Reshaping a minibinder against a nucleotidyltransferase domain-containing protein

A methionine on a target helix lay at the center of this binding site, with valines, a phenylalanine and charged side chains around it. The target was a nucleotidyltransferase domain-containing protein from Actinomycetota, and its partner was an 84-residue minibinder. All structures and effects on binding were computed, and none was tested by experiment.

Target sequence: MEMNSKQVRAALREAGVGVAYLFGSRARADARPDSDVDIGLLLDEPLGLMGELRLATRISEALQVADVDVVDLSRAPLGLRGRVVQEGRLLLDDDPNRRVAFEVRTRMQYFDEHPTLQRLARAHIAHVAERGLNG

Starting binder sequence: MPREIRISDDYTVEFGDPDDGLPAMAYPVFKGDEITRIAIMAPKSELDGARAFAREVAERLGREIAETSVEESELYAMLEVYFR

Co-folded model of the target and the binder:
């Protein structure tokens, strides 16, 4: 099942989500077929518990997987946001301005807290830029 | 603090001088094929350089800057550049 299928994107859009990421084990190349599906959302307002459950259920049905978690990245701890920016894959980007601002803001905050990684971040950023350029 | 920037056709701009240490990066934002914004992350001490870079990008694109804004963290700034 493709993680960015039309059904998944439709479920996200109907919930009012403009930007969403796949992260966690499913975003890595070593994902197992029964791994949890973790989806991060950029939200102006929280969906609330019932909104999150309804969305997770719809995505679970679309992907035919048992466990789908949705996470509000707009209110998530920096460690989680940093992991999503570093390892996640974009599922939906109907709001590129918001997506880019979120990613840059997260990088700034992450580097503030990890000064030793600033030297390593040069190599990482250059690597990402080369892959993202595609000419 | 020059850098080579390919602008057009899926182009990410690069900013910063490798000899100066901390990285700076520029992230174009598109709506369709049109660039509408660039977010430039730089150390706060390089904000004037980021502004000069933004003007160079606008000139190469043949675009006018309508507005800029700055968001800062402890050590970094994000300069957002909106094109007319």
């Amino acid at each position: 099942m493709e993680m960015n299928s039309k059904q998944v994107r439709a479920a996200l859009r109907e919930a009012g989500v403009g930007v969403a990421y796949l992260f966690g084990s499913r975003a890595r190349a070593d994902a197992r077929p029964d791994s949890d599906v973790d989806i991060g959302l950029l939200l102006d307002e929280p969906l609330g518990l019932m909104g999150e459950l309804r969305l997770a259920t719809r995505i679970s049905e679309a992907l035919q997987v048992a466990d789908v978690d949705v996470v509000d990245l707009s209110r998530a701890p920096l460690g989680l946001r940093g992991r999503v920016v570093q390892e996640g894959r974009l599922l939906l980007d109907d709001d590129p301005n918001r997506r880019v601002a979120f990613e840059v803001r997260t990088r700034m905050q992450y580097f503030d807290e990890h000064p030793t990684l600033q030297r390593l971040a040069r190599a990482h950023i250059a690597h990402v830029a080369e892959r993202g350029l595609n000419g | 603090m020059p850098r080579e920037i390919r602008i057009s056709d899926d182009y990410t701009v690069e900013f910063g001088d490798p000899d100066d240490g901390l990285p700076a990066m520029a992230y174009p934002v598109f709506k369709g094929d049109e660039i509408t914004r660039i977010a430039i992350m730089a150390p706060k001490s390089e904000l004037d350089g980021a502004r000069a870079f933004a003007r160079e990008v606008a000139e190469r694109l043949g675009r006018e800057i309508a507005e800029t804004s700055v968001e800062e963290s402890e050590l970094y700034a994000m300069l957002e550049v909106y094109f007319r």

The starting binder laid its strands against the target helix. Binder residues Y27, M41, Y76 and M78 covered a nonpolar stripe formed by target V104, M108 and F111. Binder E71 paired with target R105, and the binder loop from S73 to L75 hydrogen bonded to target D112. Each trial mutated the best design so far, called the reference.

Trial 1 combined D10R and S73R, and predicted binding worsened sharply. Binder S73 had rested on target M108 and hydrogen bonded to D112, whereas binder D10 had no lasting contact. The variant could not be placed reliably on the target. Arginine may have been too bulky for the serine's place, but the mutations were not separated.

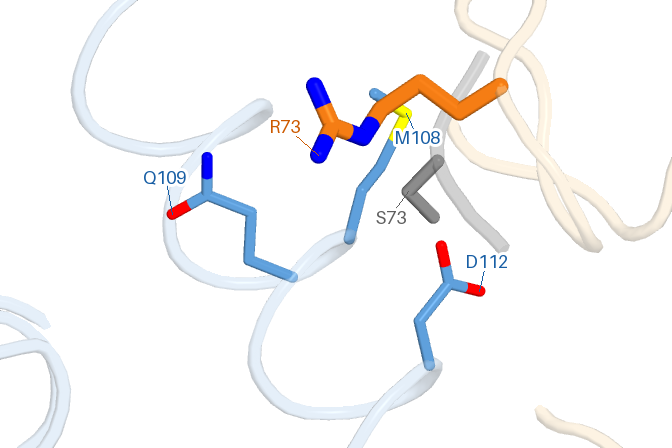
S73R is shown near target M108, Q109 and D112, with the old side chain gray, the new one orange and target residues blue. Dashes in these pictures mark polar contacts in a single prediction; the description keeps to bonds found in a majority of the models.

In trial 2, the predicted change for M25E with E74K was an increase in binding. Binder position 25 traded a nonpolar contact with target I125 for a salt bridge to R107, while position 74 kept its backbone hydrogen bond to target D112. Binder Y27 also gained a hydrogen bond to R107, and binder P23 settled against target F111. The new charge pair was a plausible cause, although removing a negative charge beside D112 may also have helped. Both mutations entered the reference.

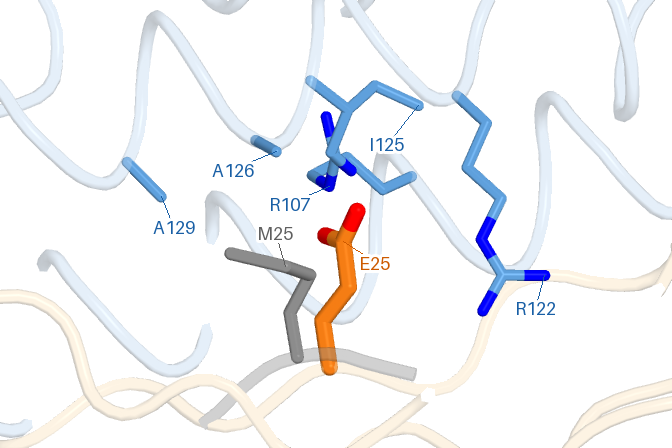
M25E is shown with target R107, R122 and I125.

The M41F variant of trial 3 was predicted to perform far worse than the reference. Binder M41 had reached from its strand to target V104, R107 and M108. Phenylalanine touched the same residues and added F111, but the binder shifted. A rigid ring probably could not fit where flexible methionine did, despite the extra contact.

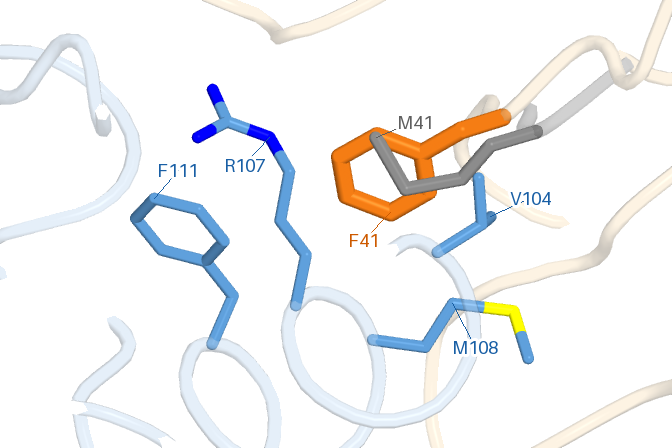
M41F is shown among target V104, R107, M108 and F111.

The finding of trial 4 was that E25Q with Y27K weakened the modeled interaction. Glutamine reduced the salt bridge with target R107 to a hydrogen bond. Lysine, on the same binder strand, touched target V100 and V104 and paired with E103, but brought a positive charge close to R107. The new pair apparently did not repay the poorer match to that arginine.

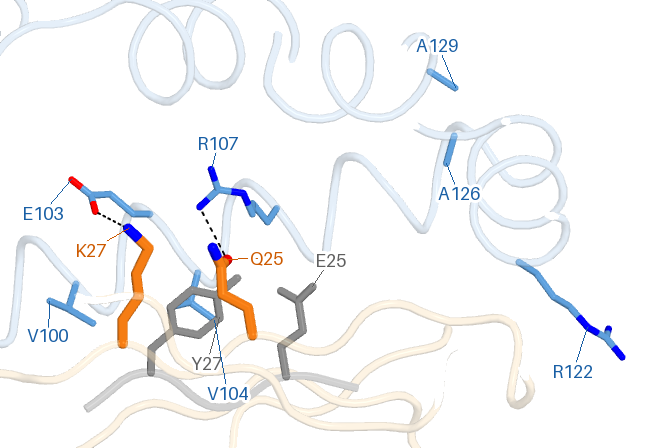
Y27K and E25Q are shown with target V100, E103, V104 and R107.

P18K and K74G, applied in trial 5, yielded a looser predicted binder. Binder P18 had only grazed target R122, and lysine there found no lasting partner. Glycine at 74 preserved the backbone hydrogen bond to target D112 but no longer packed against it. That loss, or greater flexibility in either loop, could explain the decline.

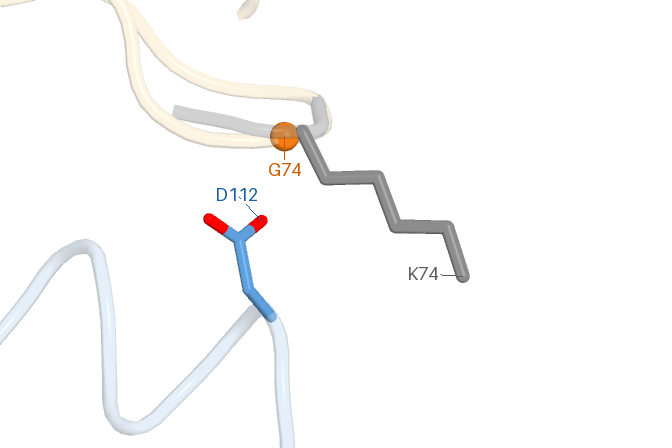
K74G is shown beside target D112, with the old binder laid onto the new pose.

Trial 6 tested S73G alone, and predicted binding worsened greatly. Glycine lost the serine's hydrogen bond to target D112 and scarcely reached M108. The binder moved, and its M78 also lost contact with M108. This suggested that the small serine side chain helped position the neighboring interface.

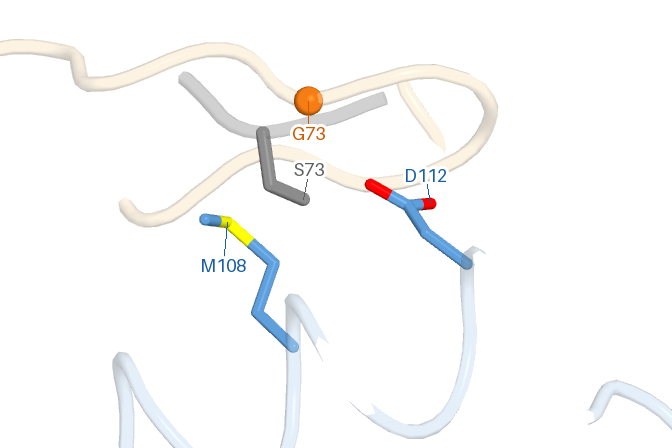
S73G is shown with target M108 and D112.

For A24L with A39P in trial 7, the computed change was a large decrease in binding. Binder position 24 had no steady contact before or after. Binder A39 had brushed target V100 and V104, and proline pressed against V100, as did binder Y27. However, the pose shifted and binder P23 left target F111. Proline lacks a backbone amide hydrogen and may have distorted its strand, though a role for leucine was not excluded.

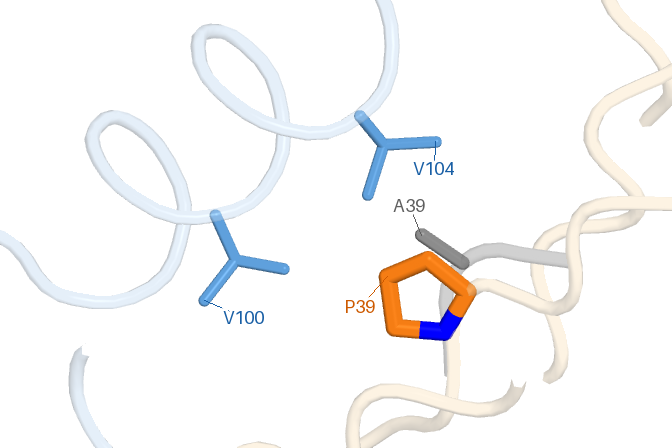
A39P is shown near target V100 and V104.

The variant carrying F30L and M41E in trial 8 was predicted to fare far worse than the reference. Binder F30 had only skimmed target P96, while binder M41 had lain against target V104, R107 and M108. No dependable pose emerged to reveal new contacts. Placing a carboxylate on that largely nonpolar patch seemed the likelier problem, since shielding a charge from water is costly.

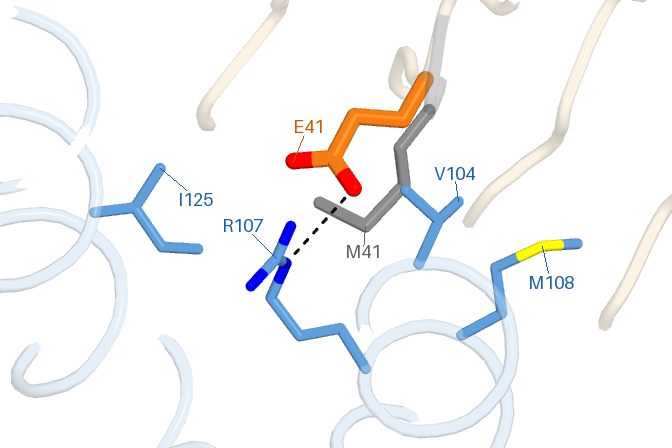
M41E is shown with target V104, R107, M108 and I125.

Trial 9 showed that Y27L greatly weakened the predicted interaction. Tyrosine had both touched target V104 and hydrogen bonded to R107. Leucine kept V104 and added V100, but had no polar group to offer the arginine. Nonpolar packing alone appeared insufficient at this binder position.

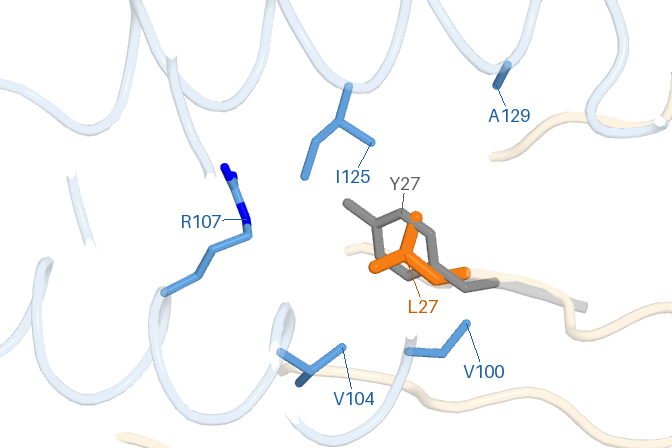
Y27L is shown with target V100, V104 and R107.

R37M, applied in trial 10, yielded a tighter predicted binder. Both side chains lay against target N97, but binder T36 now hydrogen bonded to that asparagine and binder Y82 packed against it. Replacing a long, charged side chain may have let this part of the sheet settle closer. R37M was carried forward.

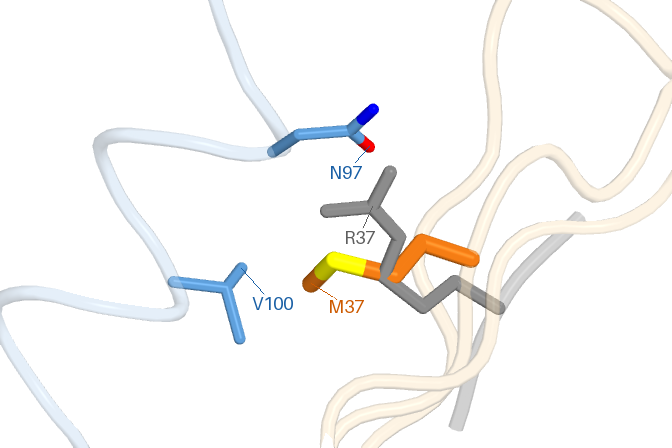
R37M is shown beside target N97 and V100.

Trial 11 paired G21Q with M41D, and modeled binding worsened severely. Glutamine in the binder loop made only glancing contact with target Q118 and R119, where glycine had no steady partner. Aspartate touched target V104 and formed a salt bridge with R122, but gave up the methionine's contacts with R107, M108 and F111. As in trial 8, an acid seemed a poor substitute at 41, although neither trial isolated it.

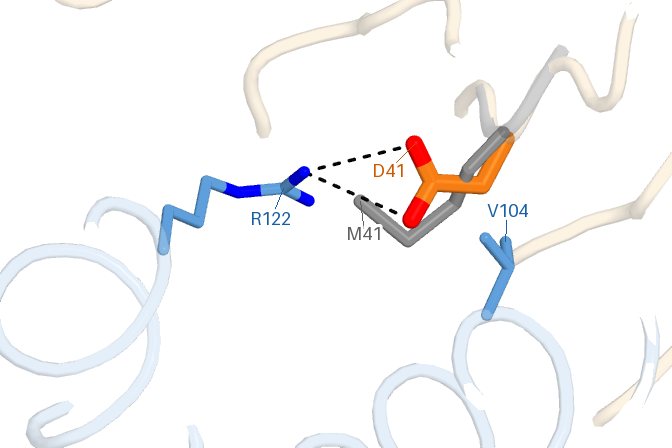
M41D is shown with target V104 and R122, with the old binder laid onto the new pose.

In trial 12, A77T produced essentially no change in predicted binding. Alanine and threonine at this strand position both made only marginal contact with target M108, so the added hydroxyl and methyl groups probably had little to engage. The reference kept alanine.

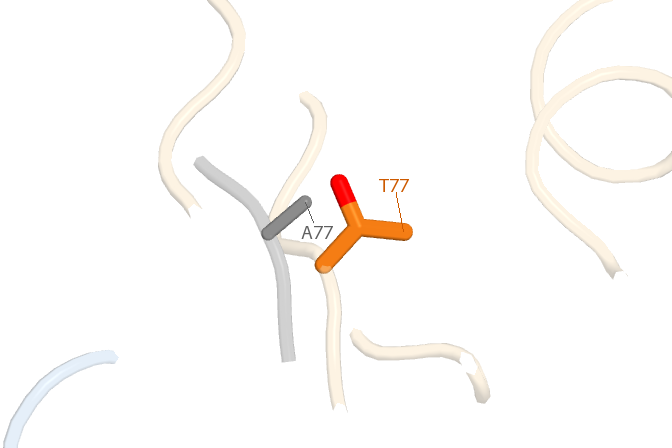
A77T is shown with no target residue close enough to be drawn.

The S73I variant of trial 13 was predicted to perform far worse than the reference. Isoleucine lay against target R105, M108 and Q109, but the serine's hydrogen bond to D112 was gone and the binder adopted a different pose. Together with the glycine and arginine variants, this suggested that position 73 needed both small size and a hydroxyl group.

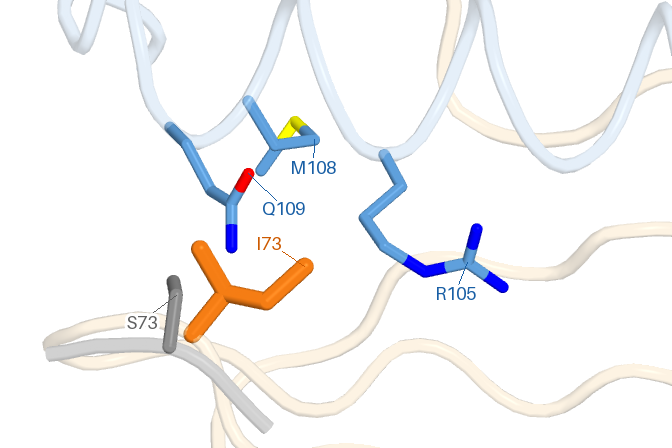
S73I is shown with target R105, M108 and Q109, with the old binder laid onto the new pose.

The result of trial 14 was that G21W left the modeled interaction about the same. Neither glycine nor tryptophan at this loop position held a steady contact with the target. A large hydrophobic side chain apparently added nothing without a surface to rest on, and it was not retained.

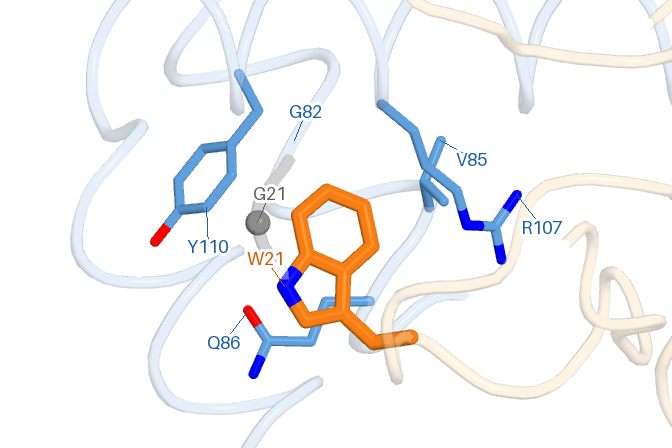
G21W is shown with target V85, Q86, R107 and Y110.

Y27D and F53L, applied in trial 15, yielded a binder predicted to hold more tightly. Aspartate kept the contact with target V104 and replaced the tyrosine's hydrogen bond to R107 with a salt bridge. Binder E25, M37 and Y76 gained packing against target R107, A101 and D112, respectively. Position 53, in a binder helix, had no lasting target contact in either form. The added acid beside R107 was therefore the likelier cause, although F53L could have acted indirectly. Both mutations joined the reference.

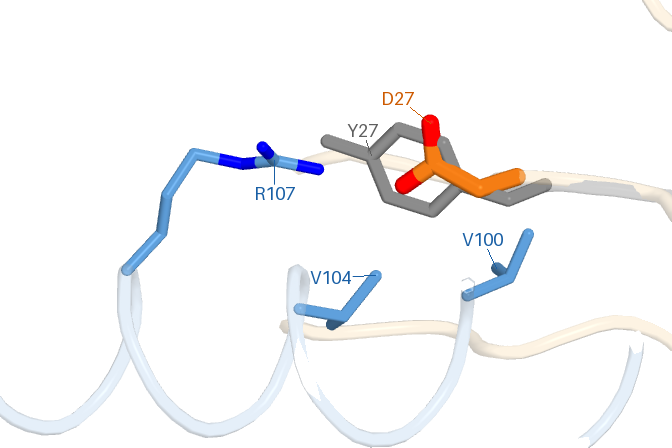
Y27D is shown with target V100, V104 and R107.

Trial 16 introduced E25R and E71K, and predicted binding worsened steeply. The binder glutamates had formed salt bridges with target R107 and R105, respectively. Now R25 set a like charge beside R107, and K71 merely brushed target M108. Binder D27 lost its bridge to R107 as well, and binder Y76 left target D112. Both reversals probably hurt, since each removed the partner of an arginine.

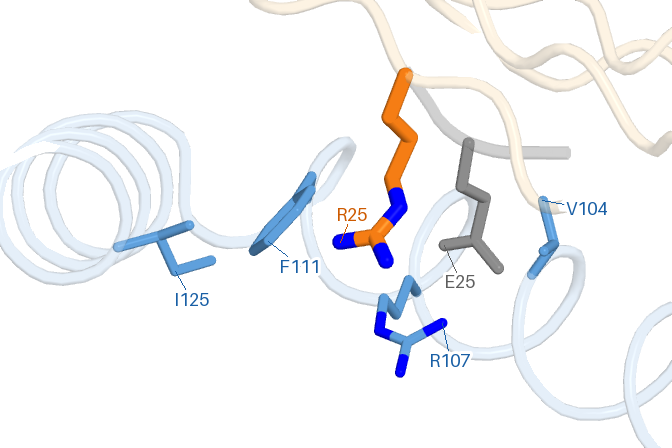
E25R is shown with target V104, R107, F111 and I125.

For L75D in trial 17, the computed change in binding was negligible. The loop's backbone hydrogen bond to target D112 survived, although the new carboxylate lay near that acid. Binder E80 gained contact with target A101, while binder E25 lost its packing against target R107. Position 75 probably tolerated the mutation because it bonded through its backbone. The reference kept leucine.

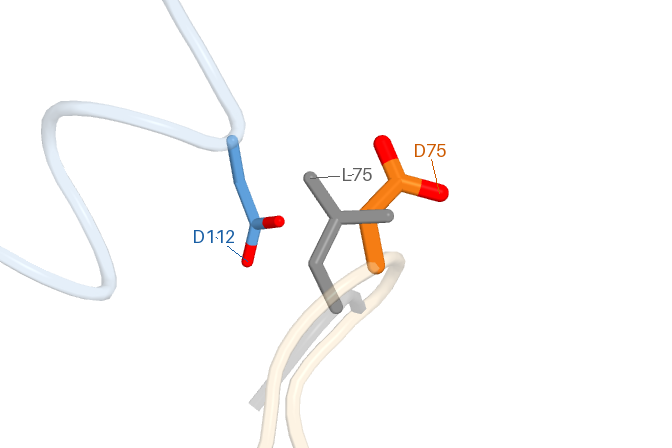
L75D is shown beside target D112.

The variant with P23K and E25R in trial 18 was predicted to bind far worse than the reference. Lysine lost the proline's contact with target F111, and arginine again replaced the salt bridge to R107 with a like charge. The binder shifted, bringing its L22 against target R122 and its M41 against R107, while its M37, A39 and E71 parted from target A101, V104 and M108, respectively. Repulsion from R107 fitted both E25R trials, though neither tested it alone.

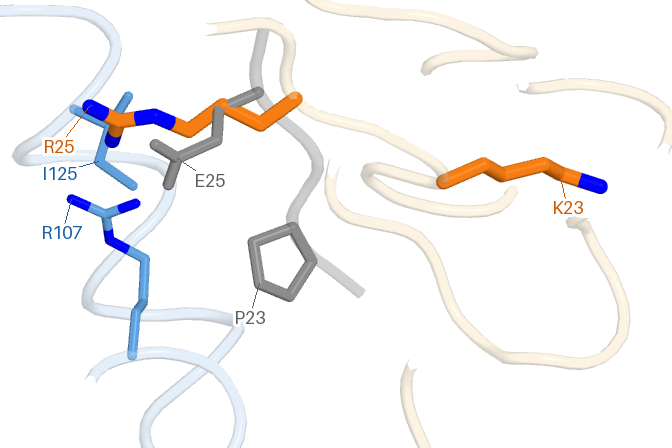
E25R and P23K are shown with target R107 and I125, with the old binder laid onto the new pose.

The best design was thus that of trial 15, which carried M25E, Y27D, R37M, F53L and E74K. It was predicted to bind far better than the starting design, and its interface was modeled with confidence.

Final binder sequence: MPREIRISDDYTVEFGDPDDGLPAEADPVFKGDEITMIAIMAPKSELDGARALAREVAERLGREIAETSVEESKLYAMLEVYFR

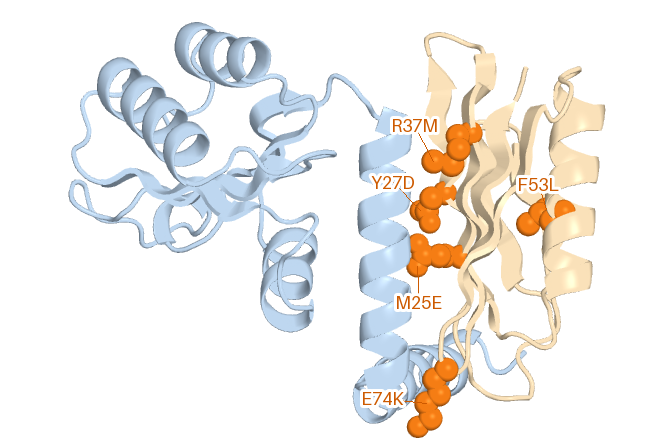
The final complex is shown with the target pale blue, the binder pale orange and the side chains that differ from the start as orange spheres.

Overall, the predictions favored a binder that met the target's arginines with acids: E25 and D27 against R107, and E71 and E80 against R105. Over target V104, M108 and F111 they favored flexible, nonpolar M41, supported by binder P23, A39, Y76 and M78. Near target N97 they preferred methionine to arginine at binder position 37. At target D112 they favored the small hydroxyl side chain of S73, accompanied by backbone hydrogen bonds from positions 74 and 75. They disfavored designs with positive charge facing R107, leucine at 27, a ring or an acid at 41, proline at 39, or any tested replacement of S73.